Interviewer: The target is a VOC domain-containing protein from Actinomycetota, possibly just one domain of it.

Target sequence: MILPVRDPAASAAFYQRLGFRLGRSAAGLATVSLNWFWLEFVVGEPIPSTAALAIRAGDLKSLVDEFLDAGMDAHLVGELGPTGPGRIGIRLVDPDGYQLELFNS

Starting minibinder: SELKRRIEEAIDKGDEEEAIKLLRELIEEGDNQPFYEKLMRKLGAERFYKLMGHNGIEVRFFNQ

In silico complex, binder last:
């Protein structure tokens, strides 16, 4: 998935805090991967309304606590809680406004 | 590898349940990004994300 972003290196660093692994990194481009999924960040005008991503994560409370400890509470949307039947999650916003959900069910 | 060959064979036969089962095994082996990129090219993005979404990552496309 290709995402236009203001700063590819900053985007990669944000997703690395979520457990993504850094792939290729160059001027105006960065890639990260998580298991079978990968993102390509390219310099461009963000379009945050085009897609959303939901990721199963094992320890949501520890991740939320880490974000709060790092002063990244602006990236948390709402609180950890129900997001569907039998599904607990938290919504995040990345540096360019791309939204994602971390969930456990 | 044998697992990758069986996955492609299941996809070609339209046996989605077998493909999902074998992909779960492959994902547990670790990083296989060149193979996942191959599947993306073979299936296209929509079918690829639908197939892979049984394994803990969901991609939703929408306009707002």

Designer: All structures here are computed, and each outcome reflects how a prediction model rates the variant's interface, with nothing measured.

Interviewer: The first trial changes the binder with M52F, E58W and F62H. What happens?

Designer: It underperforms the starting design in silico. Originally, M52 rests on target W36, E58 forms a backbone hydrogen bond with target A54 and a salt bridge with target R87, and F62 lies against the target's 49–52 stretch. The variant cannot be placed reliably, so the cause is unclear.

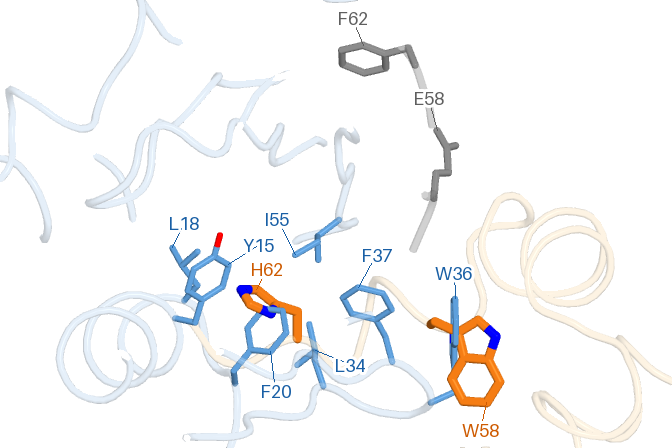
E58W and F62H overlaid on the earlier pose near target L34, W36, F37 and I55, with old side chains gray, new ones orange and target residues blue. Throughout, dashed lines are the polar contacts of just the one model drawn; the description keeps to bonds found in a majority of the models.

Interviewer: What about Q33L, E37K and F62P on the starting design?

Designer: The modelled interaction gets stronger, making this the template, the running best that further changes build on. Binder positions 33 and 37, in helix 3, still touch target W38, and leucine may suit that ring better than polar glutamine. P62 touches only target T50, losing phenylalanine's backbone bond, while binder N55 gains a backbone hydrogen bond to target W36. No single change can be credited.

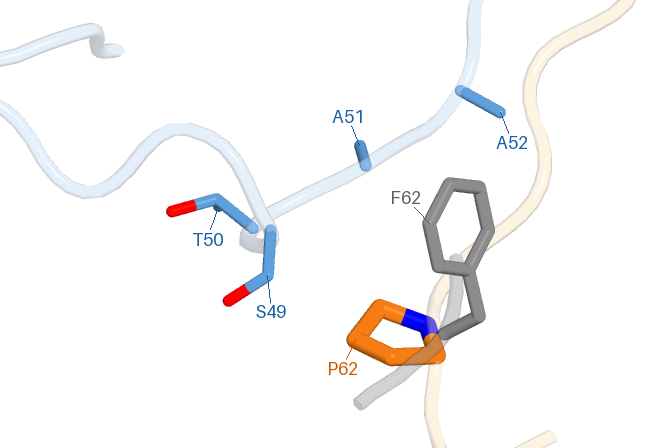
F62P beside target S49, T50, A51 and A52.

Interviewer: And F48L with G56R?

Designer: That pair is predicted to be deleterious. Binder F48, in helix 4, contacts target W36 and W38, whereas leucine only grazes W38. The new loop arginine keeps glycine's backbone bond to target R56 and adds contacts with that residue and target L34. Lost aromatic packing may outweigh those gains.

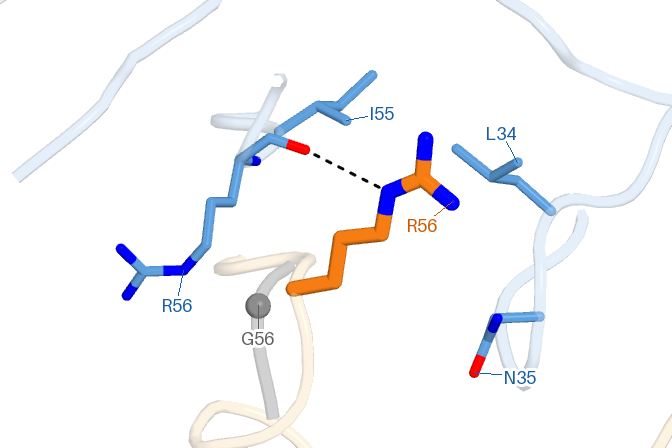
G56R with target L34, N35, I55 and R56.

Interviewer: What does N55F do alone?

Designer: It greatly outperforms the template in silico and replaces it. Both residues at this binder loop position make the same backbone hydrogen bond to target W36, so the contacts don't explain the gain.

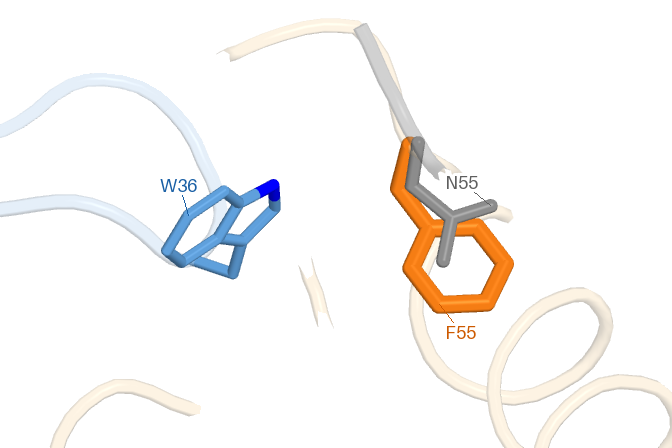
N55F beside target W36.

Interviewer: How does E58Y fare?

Designer: The modelled interaction weakens. On the binder's strand, tyrosine keeps the backbone bond to target A54 and the contact with target F103, and adds packing on A54. Being uncharged, it loses the salt bridge to target R87, the likely cost.

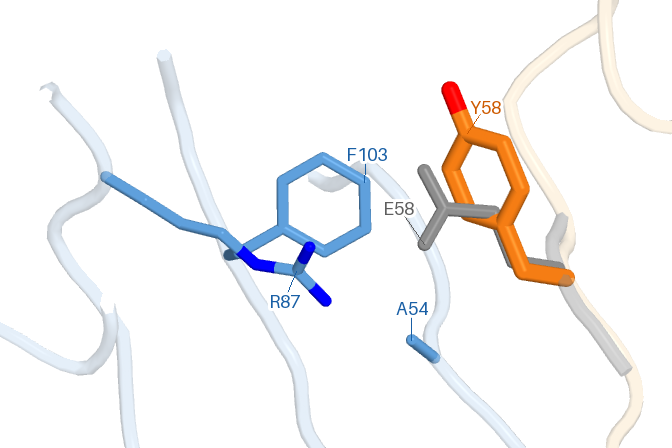
E58Y among target A54, R87 and F103.

Interviewer: Suppose F55Y comes with E58I.

Designer: The prediction is strongly deleterious. Both binder positions keep their backbone bonds, but I58 loses target R87 and F103. That fits a need for glutamate, though the added hydroxyl at 55 could also contribute.

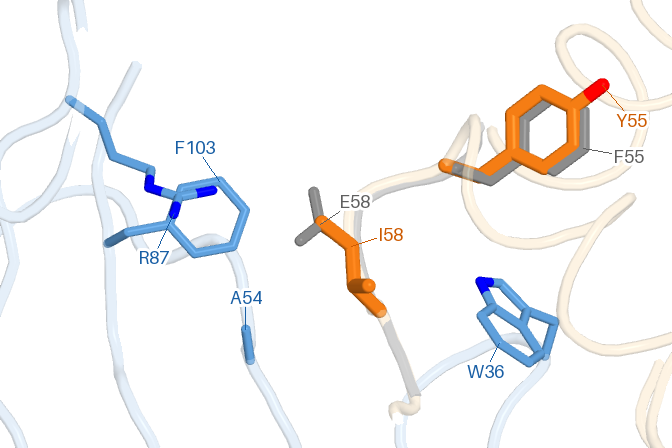
E58I and F55Y with target W36, A54, R87 and F103.

Interviewer: And F55L by itself?

Designer: It underperforms in silico. The backbone bond to target W36 survives, and binder L33 and V59 even gain contacts with target S33 and L53, respectively. The preference for phenylalanine remains unexplained.

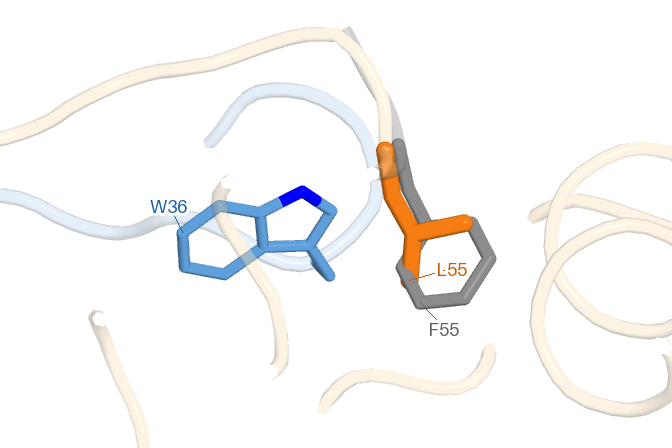
F55L next to target W36.

Interviewer: What comes of L33V and I57N?

Designer: The modelled interaction gets much weaker. Binder I57, on the strand, nestles among target L34, W36, F37 and I55. Asparagine retains only W36, and binder F55 loses its backbone bond. V33 still touches target W38, and binder K37 gains a salt bridge to target E40. I suspect the polar side chain in a hydrophobic patch, though it isn't tested alone.

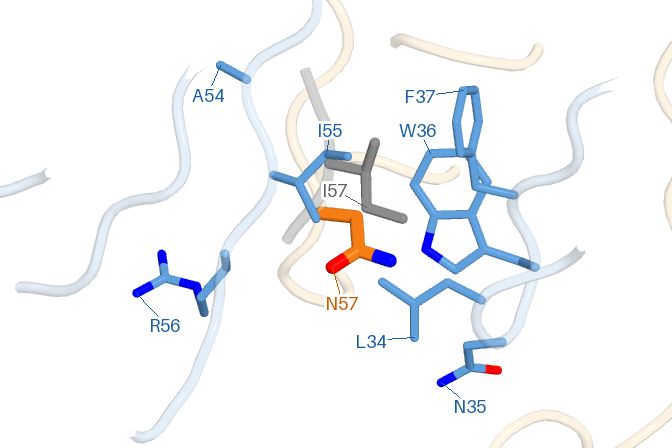
I57N amid target L34, W36, F37 and I55.

Interviewer: Take R60N with F61L.

Designer: They are predicted to be beneficial and enter the template. Binder N60 keeps the backbone bond to target A52, though not the packing, and removes a positive charge near target R87. L61 brushes target A51, where F61 has no stable contact, and binder V59 loses target M1. Less repulsion is a plausible reason, but the changes aren't separated.

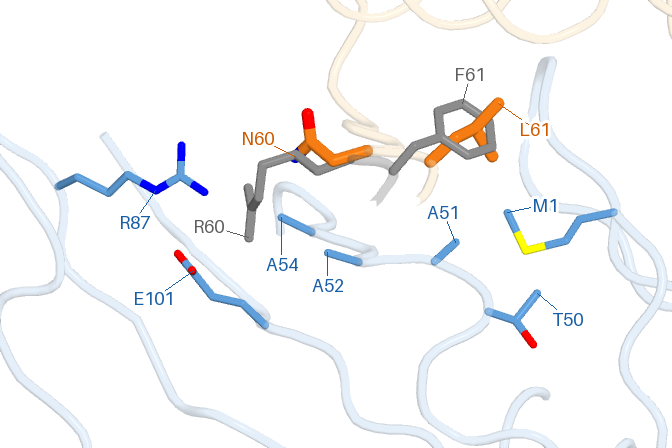
R60N and F61L near target A51, A52 and R87.

Interviewer: How about L33R and E58H?

Designer: That variant underperforms by a wide margin in silico. Binder R33 still lies against target S33 and W38, adding a hydrogen bond to the serine. H58 holds target A54 and F103 but drops the R87 salt bridge, again suggesting that the negative charge matters.

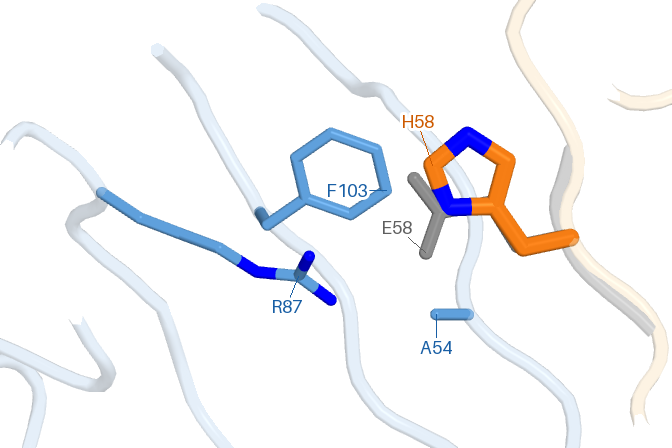
E58H with target A54, R87 and F103.

Interviewer: What if L33W, K37Y and F48W go in together?

Designer: The modelled interaction is far weaker. All the replaced binder residues touch target W38, so larger rings might crowd it. With no dependable pose, that remains a guess.

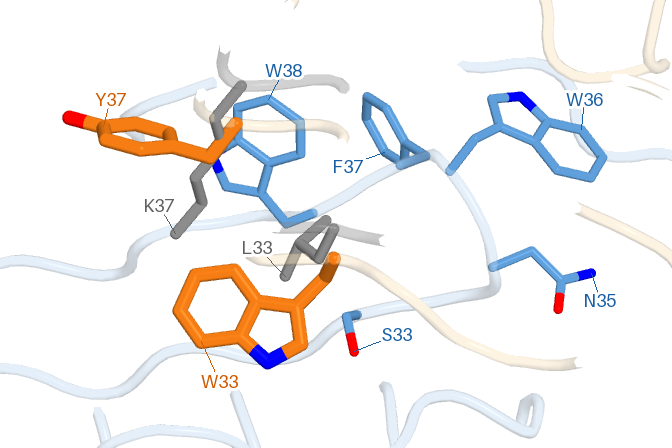
L33W and K37Y around target S33, W36 and W38.

Interviewer: What about M40H?

Designer: It is predicted to be neutral, so the template keeps methionine. Either side chain leans on target W38 from helix 3, suggesting some tolerance there.

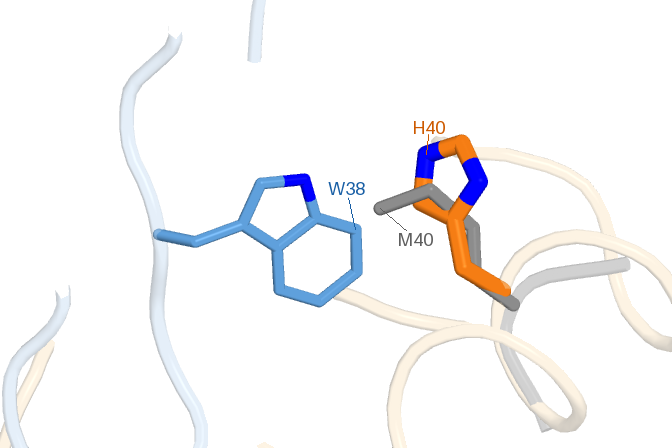
M40H against target W38.

Interviewer: And L33V, G56R and E58K combined?

Designer: They are predicted to be highly deleterious. Binder V33 loses target W38, and the new arginine loses the backbone bond to target R56. K58 gives up target F103 and R87, swapping attraction for possible repulsion. New contacts from binder D31 to target N35 and binder N60 to target A52 apparently don't compensate.

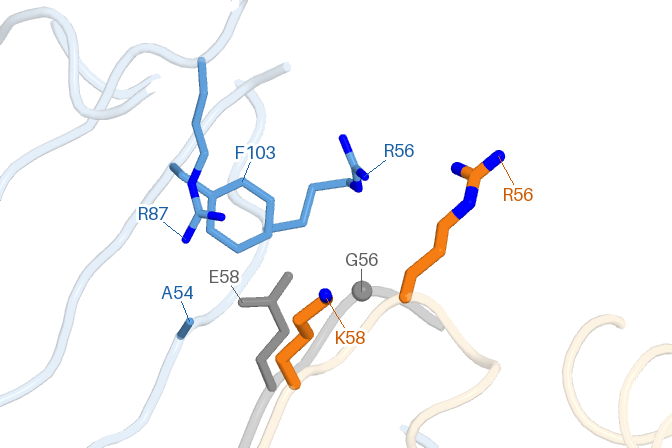
E58K and G56R near target A54, R56, R87 and F103.

Interviewer: What does I57V do?

Designer: The modelled interaction is about unchanged, and isoleucine stays. Valine loses target L34 but still reaches W36, F37 and I55, so a slightly smaller hydrophobic side chain seems sufficient.

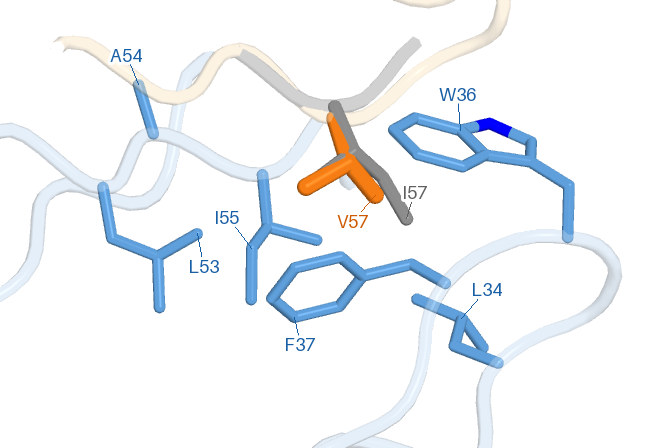
I57V among target L34, W36, F37 and I55.

Interviewer: How do Y49N and E58P fare?

Designer: They heavily underperform in silico, and no trustworthy pose emerges. Binder Y49, in helix 4, normally covers target W36 and F37. Asparagine lacks its ring, while proline at 58 has neither a charge nor a backbone NH for strand pairing. Either change could be responsible.

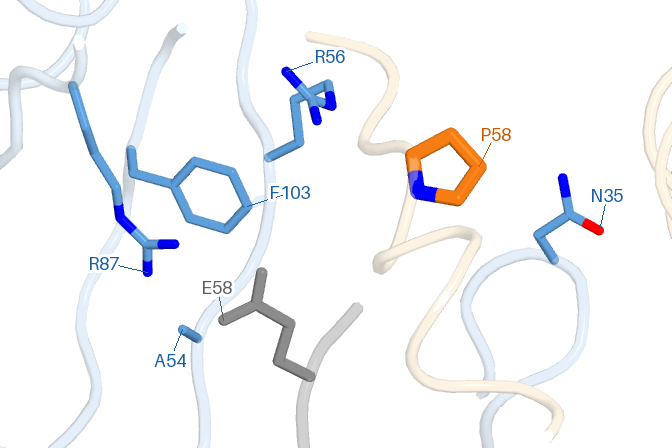
E58P overlaid on the earlier pose near target A54, R56, R87 and F103.

Interviewer: And E46R with G53S?

Designer: The modelled interaction strengthens, and both changes are kept. Neither helix 4 position consistently touches the target, before or after. Binder V59 regains target M1 and binder P62 reaches target A51, so the effect may be indirect.

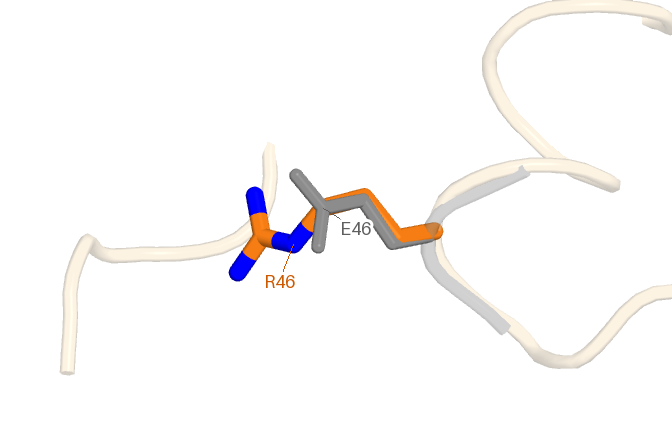
E46R, with no target residue close enough to draw.

Interviewer: Which design comes out best overall?

Designer: That one, carrying Q33L, E37K, E46R, G53S, N55F, R60N, F61L and F62P. It far outperforms the start in silico, with a confidently predicted interface.

Final sequence: SELKRRIEEAIDKGDEEEAIKLLRELIEEGDNLPFYKKLMRKLGARRFYKLMSHFGIEVNLPNQ

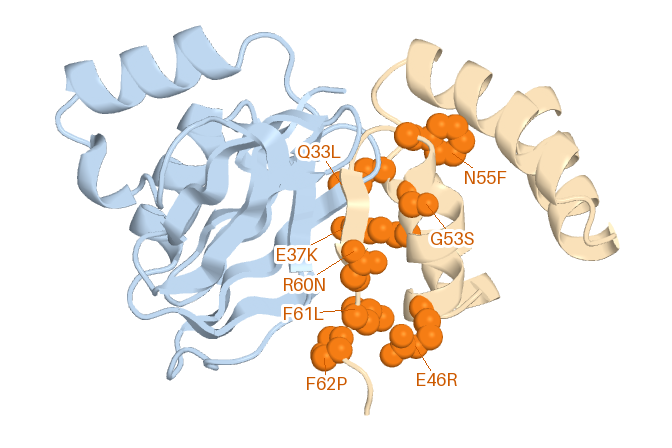
The final complex, with the target pale blue, the binder pale orange and side chains differing from the start as orange spheres.

Interviewer: What does this target want from a binder?

Designer: The predictions favor covering target W36, F37 and W38 with largely hydrophobic side chains: binder I27, L33, Y36, F48, Y49 and M52, plus methionine or histidine at 40. Alongside, binder G56, E58 and N60 pair through their backbones with target R56, A54 and A52.

The clearest binder preferences are phenylalanine at 55, isoleucine or valine at 57, and glutamate at 58, facing target R87. More tentatively, since these come from combined changes, the predictions favor avoiding positive charge near target R87, a polar residue at binder 57, proline within the strand, smaller replacements for binder F48 or Y49, and several bulkier rings at once around target W38.